Student: What surface does this nanobody cover on its target, a bacterial polyketide cyclase?

The target sequence is: MTEANEFVYTRVLDAPRELVFKVWSEVEHLKNWWGPVGLELGIAKLDFRPGGIFHYNMRSPEGDVMWGRFVYREIIAPEKIVFINSFSNEEGDAVRAPFSAEFPIEILNTVSFIENEGKTTLTLRGAPLNATEEELIFYSGMFESMEQGFGGTFDQLAEYLTKV

The starting binder is: ELQLVESGGGLVQAGGSLTVSCAASGFTLRDPYMGWSRQAPGKERELVAGIFRNGITAYADTVKGRFTISRDNAKNTLYLQMNSLKPEDTAMYYCARGWGDYPFSFAIMSYWGQGTQVTVSG

Here is the predicted structure of the unmutated complex.
Amino acid sequence: MTEANEFVYTRVLDAPRELVFKVWSEVEHLKNWWGPVGLELGIAKLDFRPGGIFHYNMRSPEGDVMWGRFVYREIIAPEKIVFINSFSNEEGDAVRAPFSAEFPIEILNTVSFIENEGKTTLTLRGAPLNATEEELIFYSGMFESMEQGFGGTFDQLAEYLTKV
Amino acid sequence: ELQLVESGGGLVQAGGSLTVSCAASGFTLRDPYMGWSRQAPGKERELVAGIFRNGITAYADTVKGRFTISRDNAKNTLYLQMNSLKPEDTAMYYCARGWGDYPFSFAIMSYWGQGTQVTVSG
């Protein structure tokens, strides 16, 4: 099985699967945990269905803004969410990352949820779509950064789950 | 207290080269995603180069192949070597520290320095 270009992150969350899934499915919840530590979700529009779009920006304390989007491909409640993840412009079009000519434009993400004894194992997978060899190499070189970033984001998710 | 102090800017002819540097204090420069941004008069600030903890580098299309980001961990100093400079590279250059290592948001940076002016004549 060739997995050299697939990012995999696994986290055990102390919450039932239906709750973990729910907080991915509603903008009111996403605003509390999605993104890196220290940034705030600003504008966010969510159409949580296959073919729907989550279009959002993140804002720094200094007022700098980045836009991102998910385009949902498959939603199997409460076990799986599949979406295409990208940077975007304010209009919601996918754009190349401003920092790199070689970061893949679109990443297929699969998030799965498996419950055991009241806890949920969340697994996030990421694989570039239609990427060049240079883009695949760059993406795989980013795995350490992605682990650190998703680790911080899922720390925020875990903390948020204690409050809902 | 966190500080970033940029230096090394100046006037250079088109086609020339220049290296700018950024001395960091209050944190270990290797640990976060670090970058260089620039802002031309009347334009938005744009991130042009970055370097991750593991040493992987990233560049904007407009500078790829011409600019090289590097760091010297012993001096806690970040560098940008700029070659084949063009008049459109004229800008104030800022050293910046990234917000986490999450790839979807590492284009957002924090800035603490005054910048260093690079002016390309031609």

Tutor: It covers a largely hydrophobic patch: the target's Phe99 loop, a helical stretch from Phe138 to Gly149, and strands carrying Leu39, Met66 and Phe87. The binder's CDR2 and CDR3 loops make most of the contact, and numbering runs sequentially along each chain. All structures and binding effects here are computed predictions, not laboratory measurements.

Student: With the start as the parent sequence, what do A58S and W99R do?

Tutor: Together they are expected to enhance affinity, and both enter the parent sequence. In CDR2, Ser58 keeps alanine's contacts with target Ser100 and Phe138 and adds a hydrogen bond to the Phe99 backbone. In CDR3, Arg99 trades tryptophan's contacts with target Gly38, Ser60 and Pro61 for a salt bridge to Glu62. Either polar interaction could explain the gain.

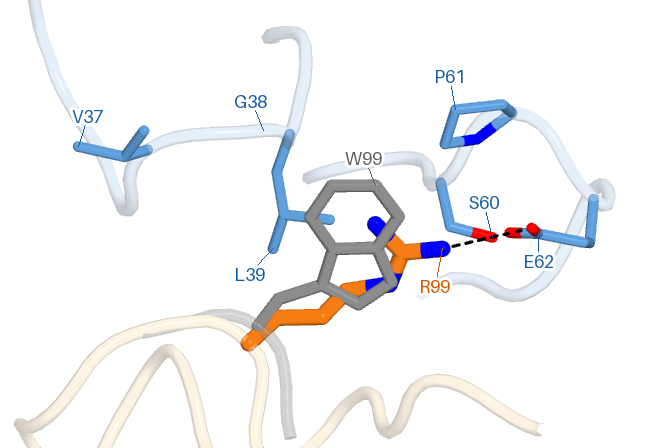
W99R near target Leu39 and Glu62, with the old side chain gray, the new one orange and target residues blue. Here and below, any dashes link polar atoms that lie close in one sampled model; some don't hold up in repeat predictions, and the text doesn't count them.

Student: What about P103Y in CDR3?

Tutor: Predicted binding is about the same, so proline stays. Both side chains lie against target Phe103 and Met146. Tyrosine also reaches target Phe150, but the extra contact brings no evident benefit.

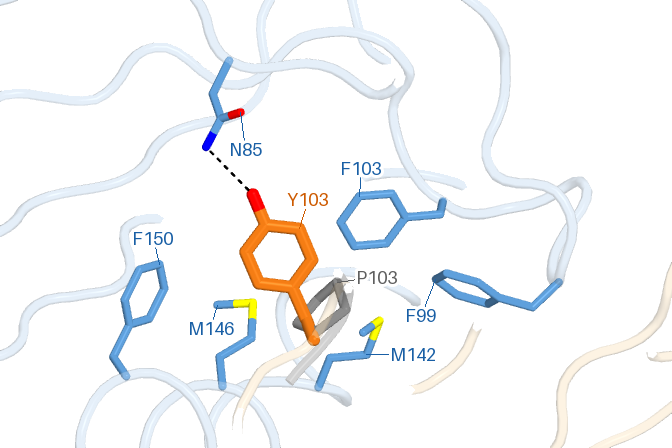
P103Y beside target Phe103, Met146 and Phe150.

Student: And D101V with F106S, in the same loop?

Tutor: This variant is a poorer predicted binder and is set aside. Val101 rests on target Gly149, which aspartate only brushes. Binder Phe106 lies against target Phe99 and Met142, whereas serine just grazes Phe99. The cost could come from losing either the ring or the carboxylate.

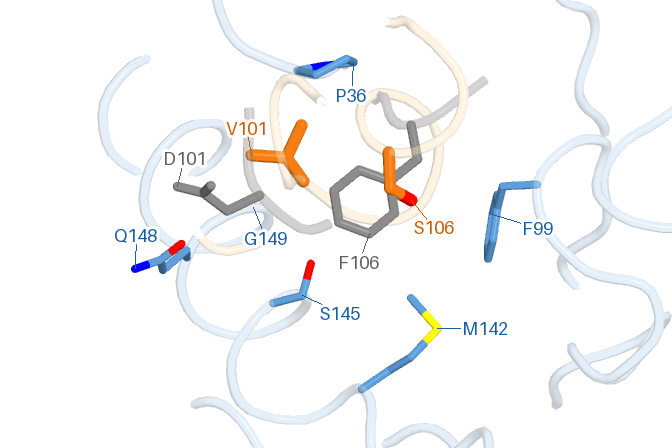
D101V and F106S with target Phe99, Met142 and Gly149.

Student: How does F104Q in CDR3 fare?

Tutor: Expected affinity hardly moves, and the parent sequence stands. Gln104 keeps phenylalanine's contacts with target Met66 and Phe87 and adds a hydrogen bond to Tyr56. That bond may offset the smaller hydrophobic surface.

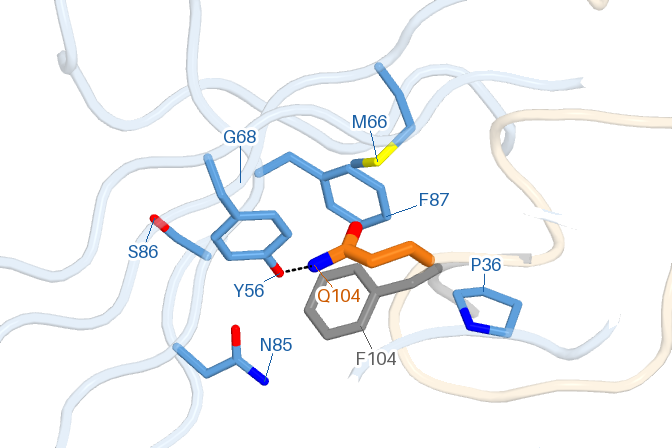
F104Q among target Tyr56, Met66 and Phe87.

Student: What happens with F52Y and A107Y?

Tutor: The variant is less likely to bind, by the model, so neither edit is kept. In CDR2, Tyr52 retains target Met142 and gains Ser145, but leaves Phe99 and Phe138. In CDR3, Tyr107 adds target Phe87 to alanine's Met66 and Pro98. A hydroxyl may suit the first hydrophobic site poorly, or the bulk at the second may shift the loop.

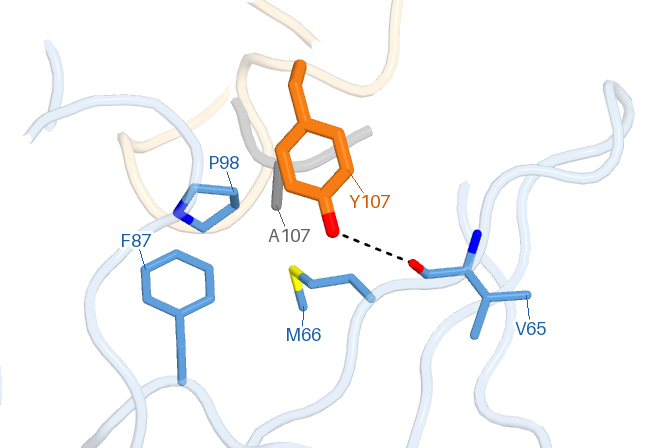
A107Y beside target Met66, Phe87 and Pro98.

Student: What of Y33F, Y102F and F104S together?

Tutor: They leave predicted affinity roughly level and are not carried forward. Phe33 in CDR1 sits more closely against target Phe99. In CDR3, Phe102 moves from target Pro36, Gly149 and Phe150 toward Phe99, Phe103 and Met142, while Ser104 exchanges target Phe87 for Pro36. Gains and losses may cancel.

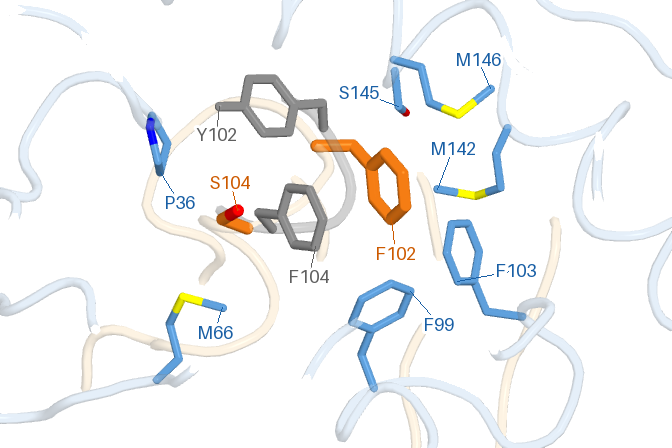
Y102F and F104S with target Pro36, Met66, Phe99 and Met146.

Student: How about Y33H and S58I?

Tutor: These edits are expected to reduce affinity and are dropped. Binder His33 forms a hydrogen bond with target Ser145, but Ile58 lacks serine's hydroxyl and loses the bond to the target's Phe99 backbone. CDR3 also gives up contacts with target Met142 and Pro98, suggesting that the pair disturbs how the binder sits.

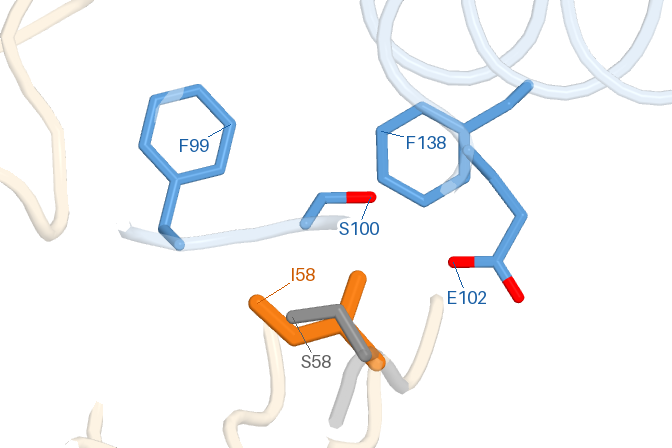
S58I near target Phe99, Ser100 and Phe138.

Student: What do Y59L, Y102F and F104L give?

Tutor: A comparable predicted binder, so the parent sequence is unchanged. Position 59 in CDR2 only skims the target with either residue. Binder Phe102 stays against target Met146 and Phe150, and Leu104 adds target Pro36 and Tyr56 to Met66 and Phe87. One set of hydrophobic contacts seems to substitute for another.

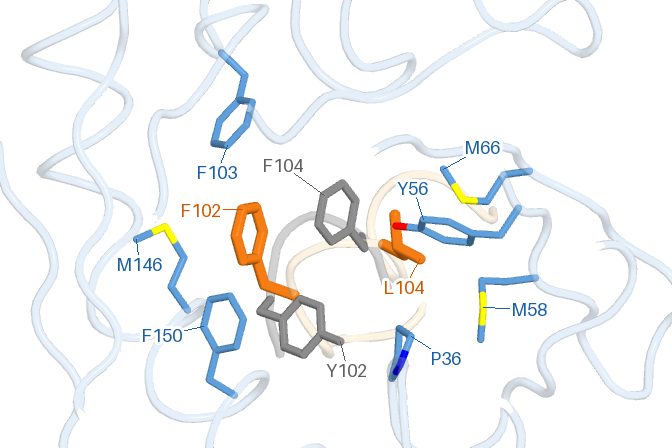
F104L and Y102F with target Tyr56, Met66, Met146 and Phe150.

Student: And Y33R with D101T?

Tutor: That variant is far less likely to bind, by the model, and is discarded. In the parent sequence, Tyr33 lightly touches target Phe99, and Asp101 skirts the target helix around Ser145. The variant cannot be placed reliably on the target, so no new contacts explain the drop.

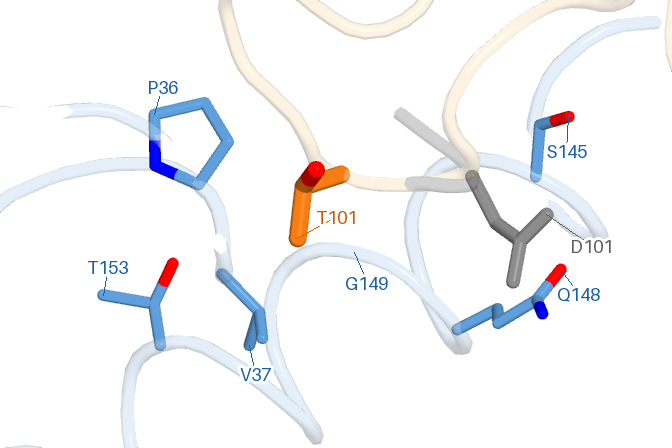
D101T with target Ser145, Gln148 and Gly149.

Student: What does I56L do in CDR2?

Tutor: It makes a better predicted binder and joins the parent sequence. Leu56 keeps isoleucine's contacts with target Phe138 and Gly141 and also reaches Met142, although binder Arg99 leaves target Leu39. Leucine branches farther from the backbone, which probably fits this hydrophobic helix face more closely.

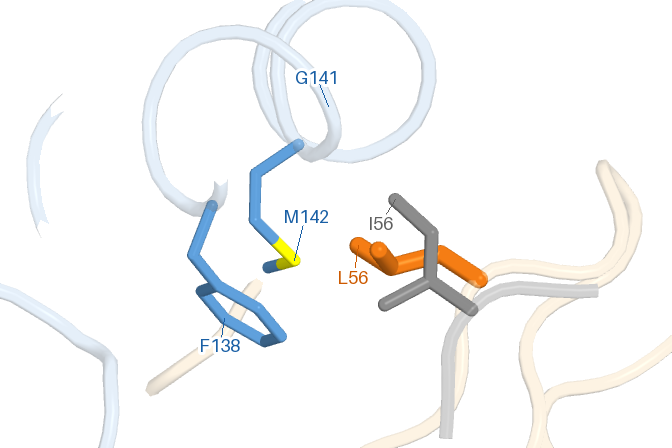
I56L against target Phe138, Gly141 and Met142.

Student: What follows from F52S and P103L?

Tutor: They are expected to reduce affinity sharply, and neither is retained. Binder Ser52 loses target Phe99 and scarcely reaches Met142. Binder Leu103 touches target Phe150 in place of proline's Phe99, Phe103 and Met146. Both positions withdraw from the hydrophobic center, a plausible cause, though their shares cannot be separated.

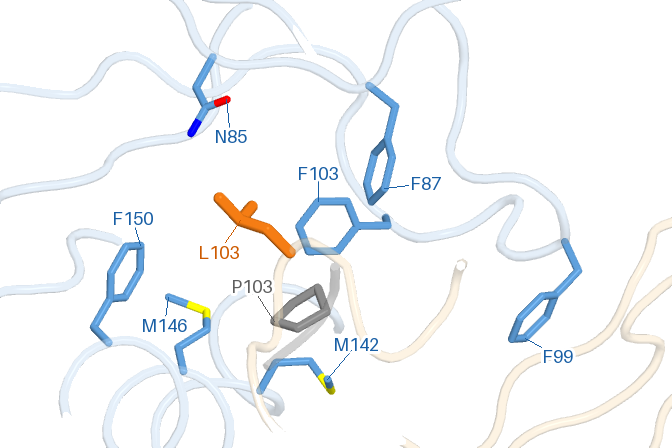
P103L among target Phe99, Phe103, Met146 and Phe150.

Student: How does Y102D do alone?

Tutor: It is about as likely to bind, by the model, so it is not adopted. Asp102 gives up target Met146 and Phe150, keeps Gly149 and touches Pro36. The aromatic ring therefore seems dispensable despite its contacts.

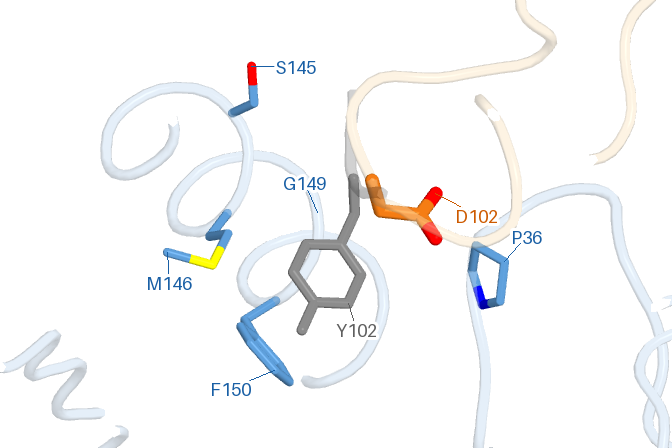
Y102D near target Pro36, Met146, Gly149 and Phe150.

Student: And T57W with M109H?

Tutor: The result is a poorer predicted binder, and the parent sequence stays. Trp57 in CDR2, like threonine, hardly meets target Phe138, while His109 in CDR3 gains target Leu39 and Ser60. However, binder Ser58 and Tyr59 lose their hydrogen bonds to the target backbone at Phe99 and Ala101, so CDR2 may be displaced.

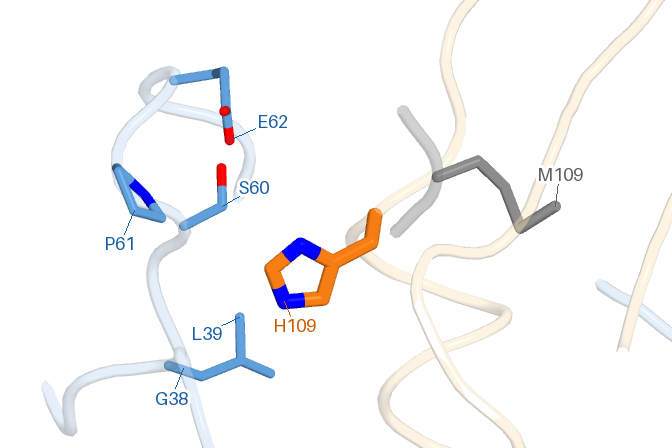
M109H beside target Leu39 and Ser60.

Student: What about combining S58A, Y102D and F106A?

Tutor: This variant is more likely to bind, by the model, and becomes the parent sequence. Ala58 gives up the hydrogen bond to target Phe99, Asp102 keeps only target Gly149, and Ala106 keeps target Phe99 while leaving Met142 and Ser145. Meanwhile binder Asp101 gains hydrogen bonds to target Ser145. Smaller side chains may let CDR3 settle against the helix, but no single edit can be credited. Serine at 106 is also small, yet its poorer variant lacks Asp101.

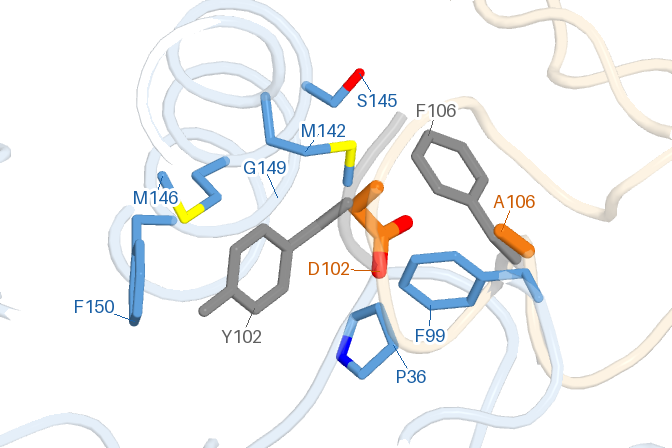
Y102D and F106A with target Phe99, Met142, Ser145 and Gly149.

Student: How do Y33F, G100I and F104L turn out?

Tutor: They are expected to reduce affinity and are left out. Binder Phe33 has no stable contact, while Ile100 in CDR3 reaches target Phe99, unlike glycine. Leu104 keeps target Pro36 and gains Trp34, but loses Tyr56, Met58, Met66 and Phe87. Since Y33F and F104L each appear in neutral variants, replacing the flexible glycine is a suspect, though unproven.

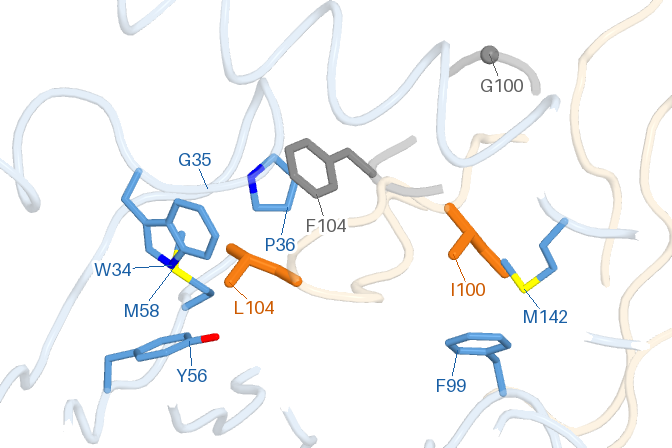
F104L and G100I near target Trp34, Pro36 and Phe99, with the old binder laid onto the new pose.

Student: What do R30S and F104Y do?

Tutor: They yield a better predicted binder, and both pass into the parent sequence. Position 30 in CDR1 makes no lasting contact either way. Tyr104 keeps target Pro36, Met66 and Phe87, trades Met58 for Trp34, and forms hydrogen bonds with Tyr56 and Asn85. A ring with a polar tip seems to suit this mixed pocket, although R30S may contribute indirectly.

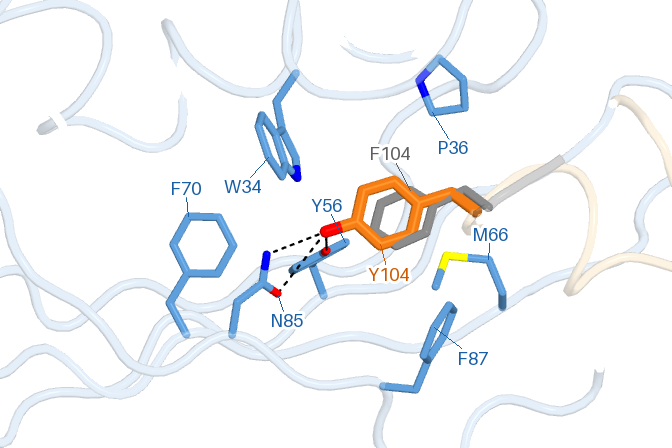
F104Y among target Trp34, Tyr56, Asn85 and Phe87.

Student: And Y104H with A106W?

Tutor: The variant is less likely to bind, by the model, and is not kept. The shorter His104 still bonds to target Tyr56 but loses Asn85 and Phe87. Trp106 spreads onto target Met142 and Ser145, while backbone hydrogen bonds between binder Asp101 and target Ser145, and between binder Tyr33 and target Phe99, disappear. Shorter reach, crowding or both could be responsible.

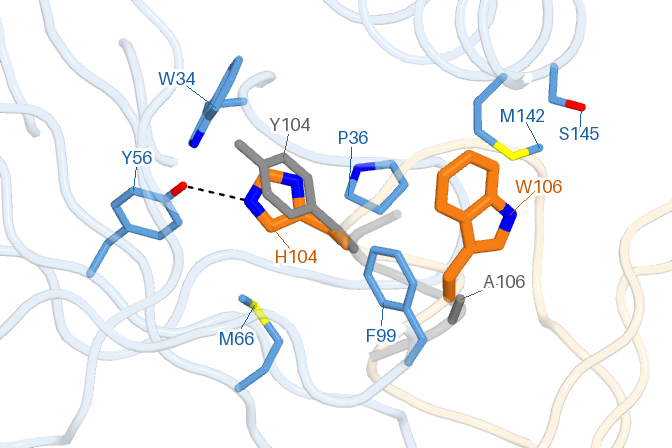
Y104H and A106W with target Tyr56, Phe99, Met142 and Ser145.

Student: Which variant ranks highest overall?

Tutor: The one carrying R30S, I56L, W99R, Y102D, F104Y and F106A, with position 58 back at alanine. It is a far better predicted binder than the start, and its interface is modelled with confidence.

Its sequence is: ELQLVESGGGLVQAGGSLTVSCAASGFTLSDPYMGWSRQAPGKERELVAGIFRNGLTAYADTVKGRFTISRDNAKNTLYLQMNSLKPEDTAMYYCARGRGDDPYSAAIMSYWGQGTQVTVSG

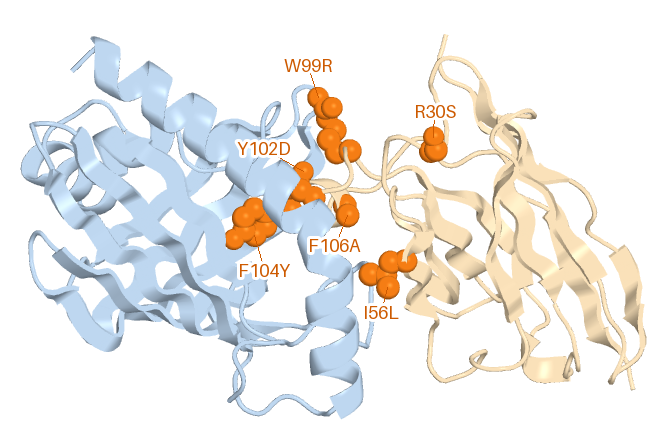
The final complex, with the target pale blue, the binder pale orange and side chains that differ from the start as orange spheres.

Student: So what does this target want from a binder?

Tutor: The predictions favor hydrophobic cover over target Phe99, Phe138, Met142 and Met146, supplied by binder Leu47, Phe52, Leu56 and Pro103, with Ala107 and Ile108 against the target's strands. Of the retained edits, only I56L shows its benefit in isolation.

Around that center they favor matched polar groups: binder Tyr104 bonding to target Tyr56 and Asn85, binder Asp101 to target Ser145, and binder Arg99 pairing with target Glu62. Binder position 102 needs no ring, 106 can be alanine alongside Asp101 and Asp102, and 58 does well with alanine or serine.

They disfavor variants that replace binder Phe52, Gly100 or Asp101, put histidine or arginine at 33, or add bulk at 57, 58, 106 or 107, though each warning comes from combined edits. Extra contact alone does not reliably raise predicted affinity, so check what a new side chain costs its neighbors.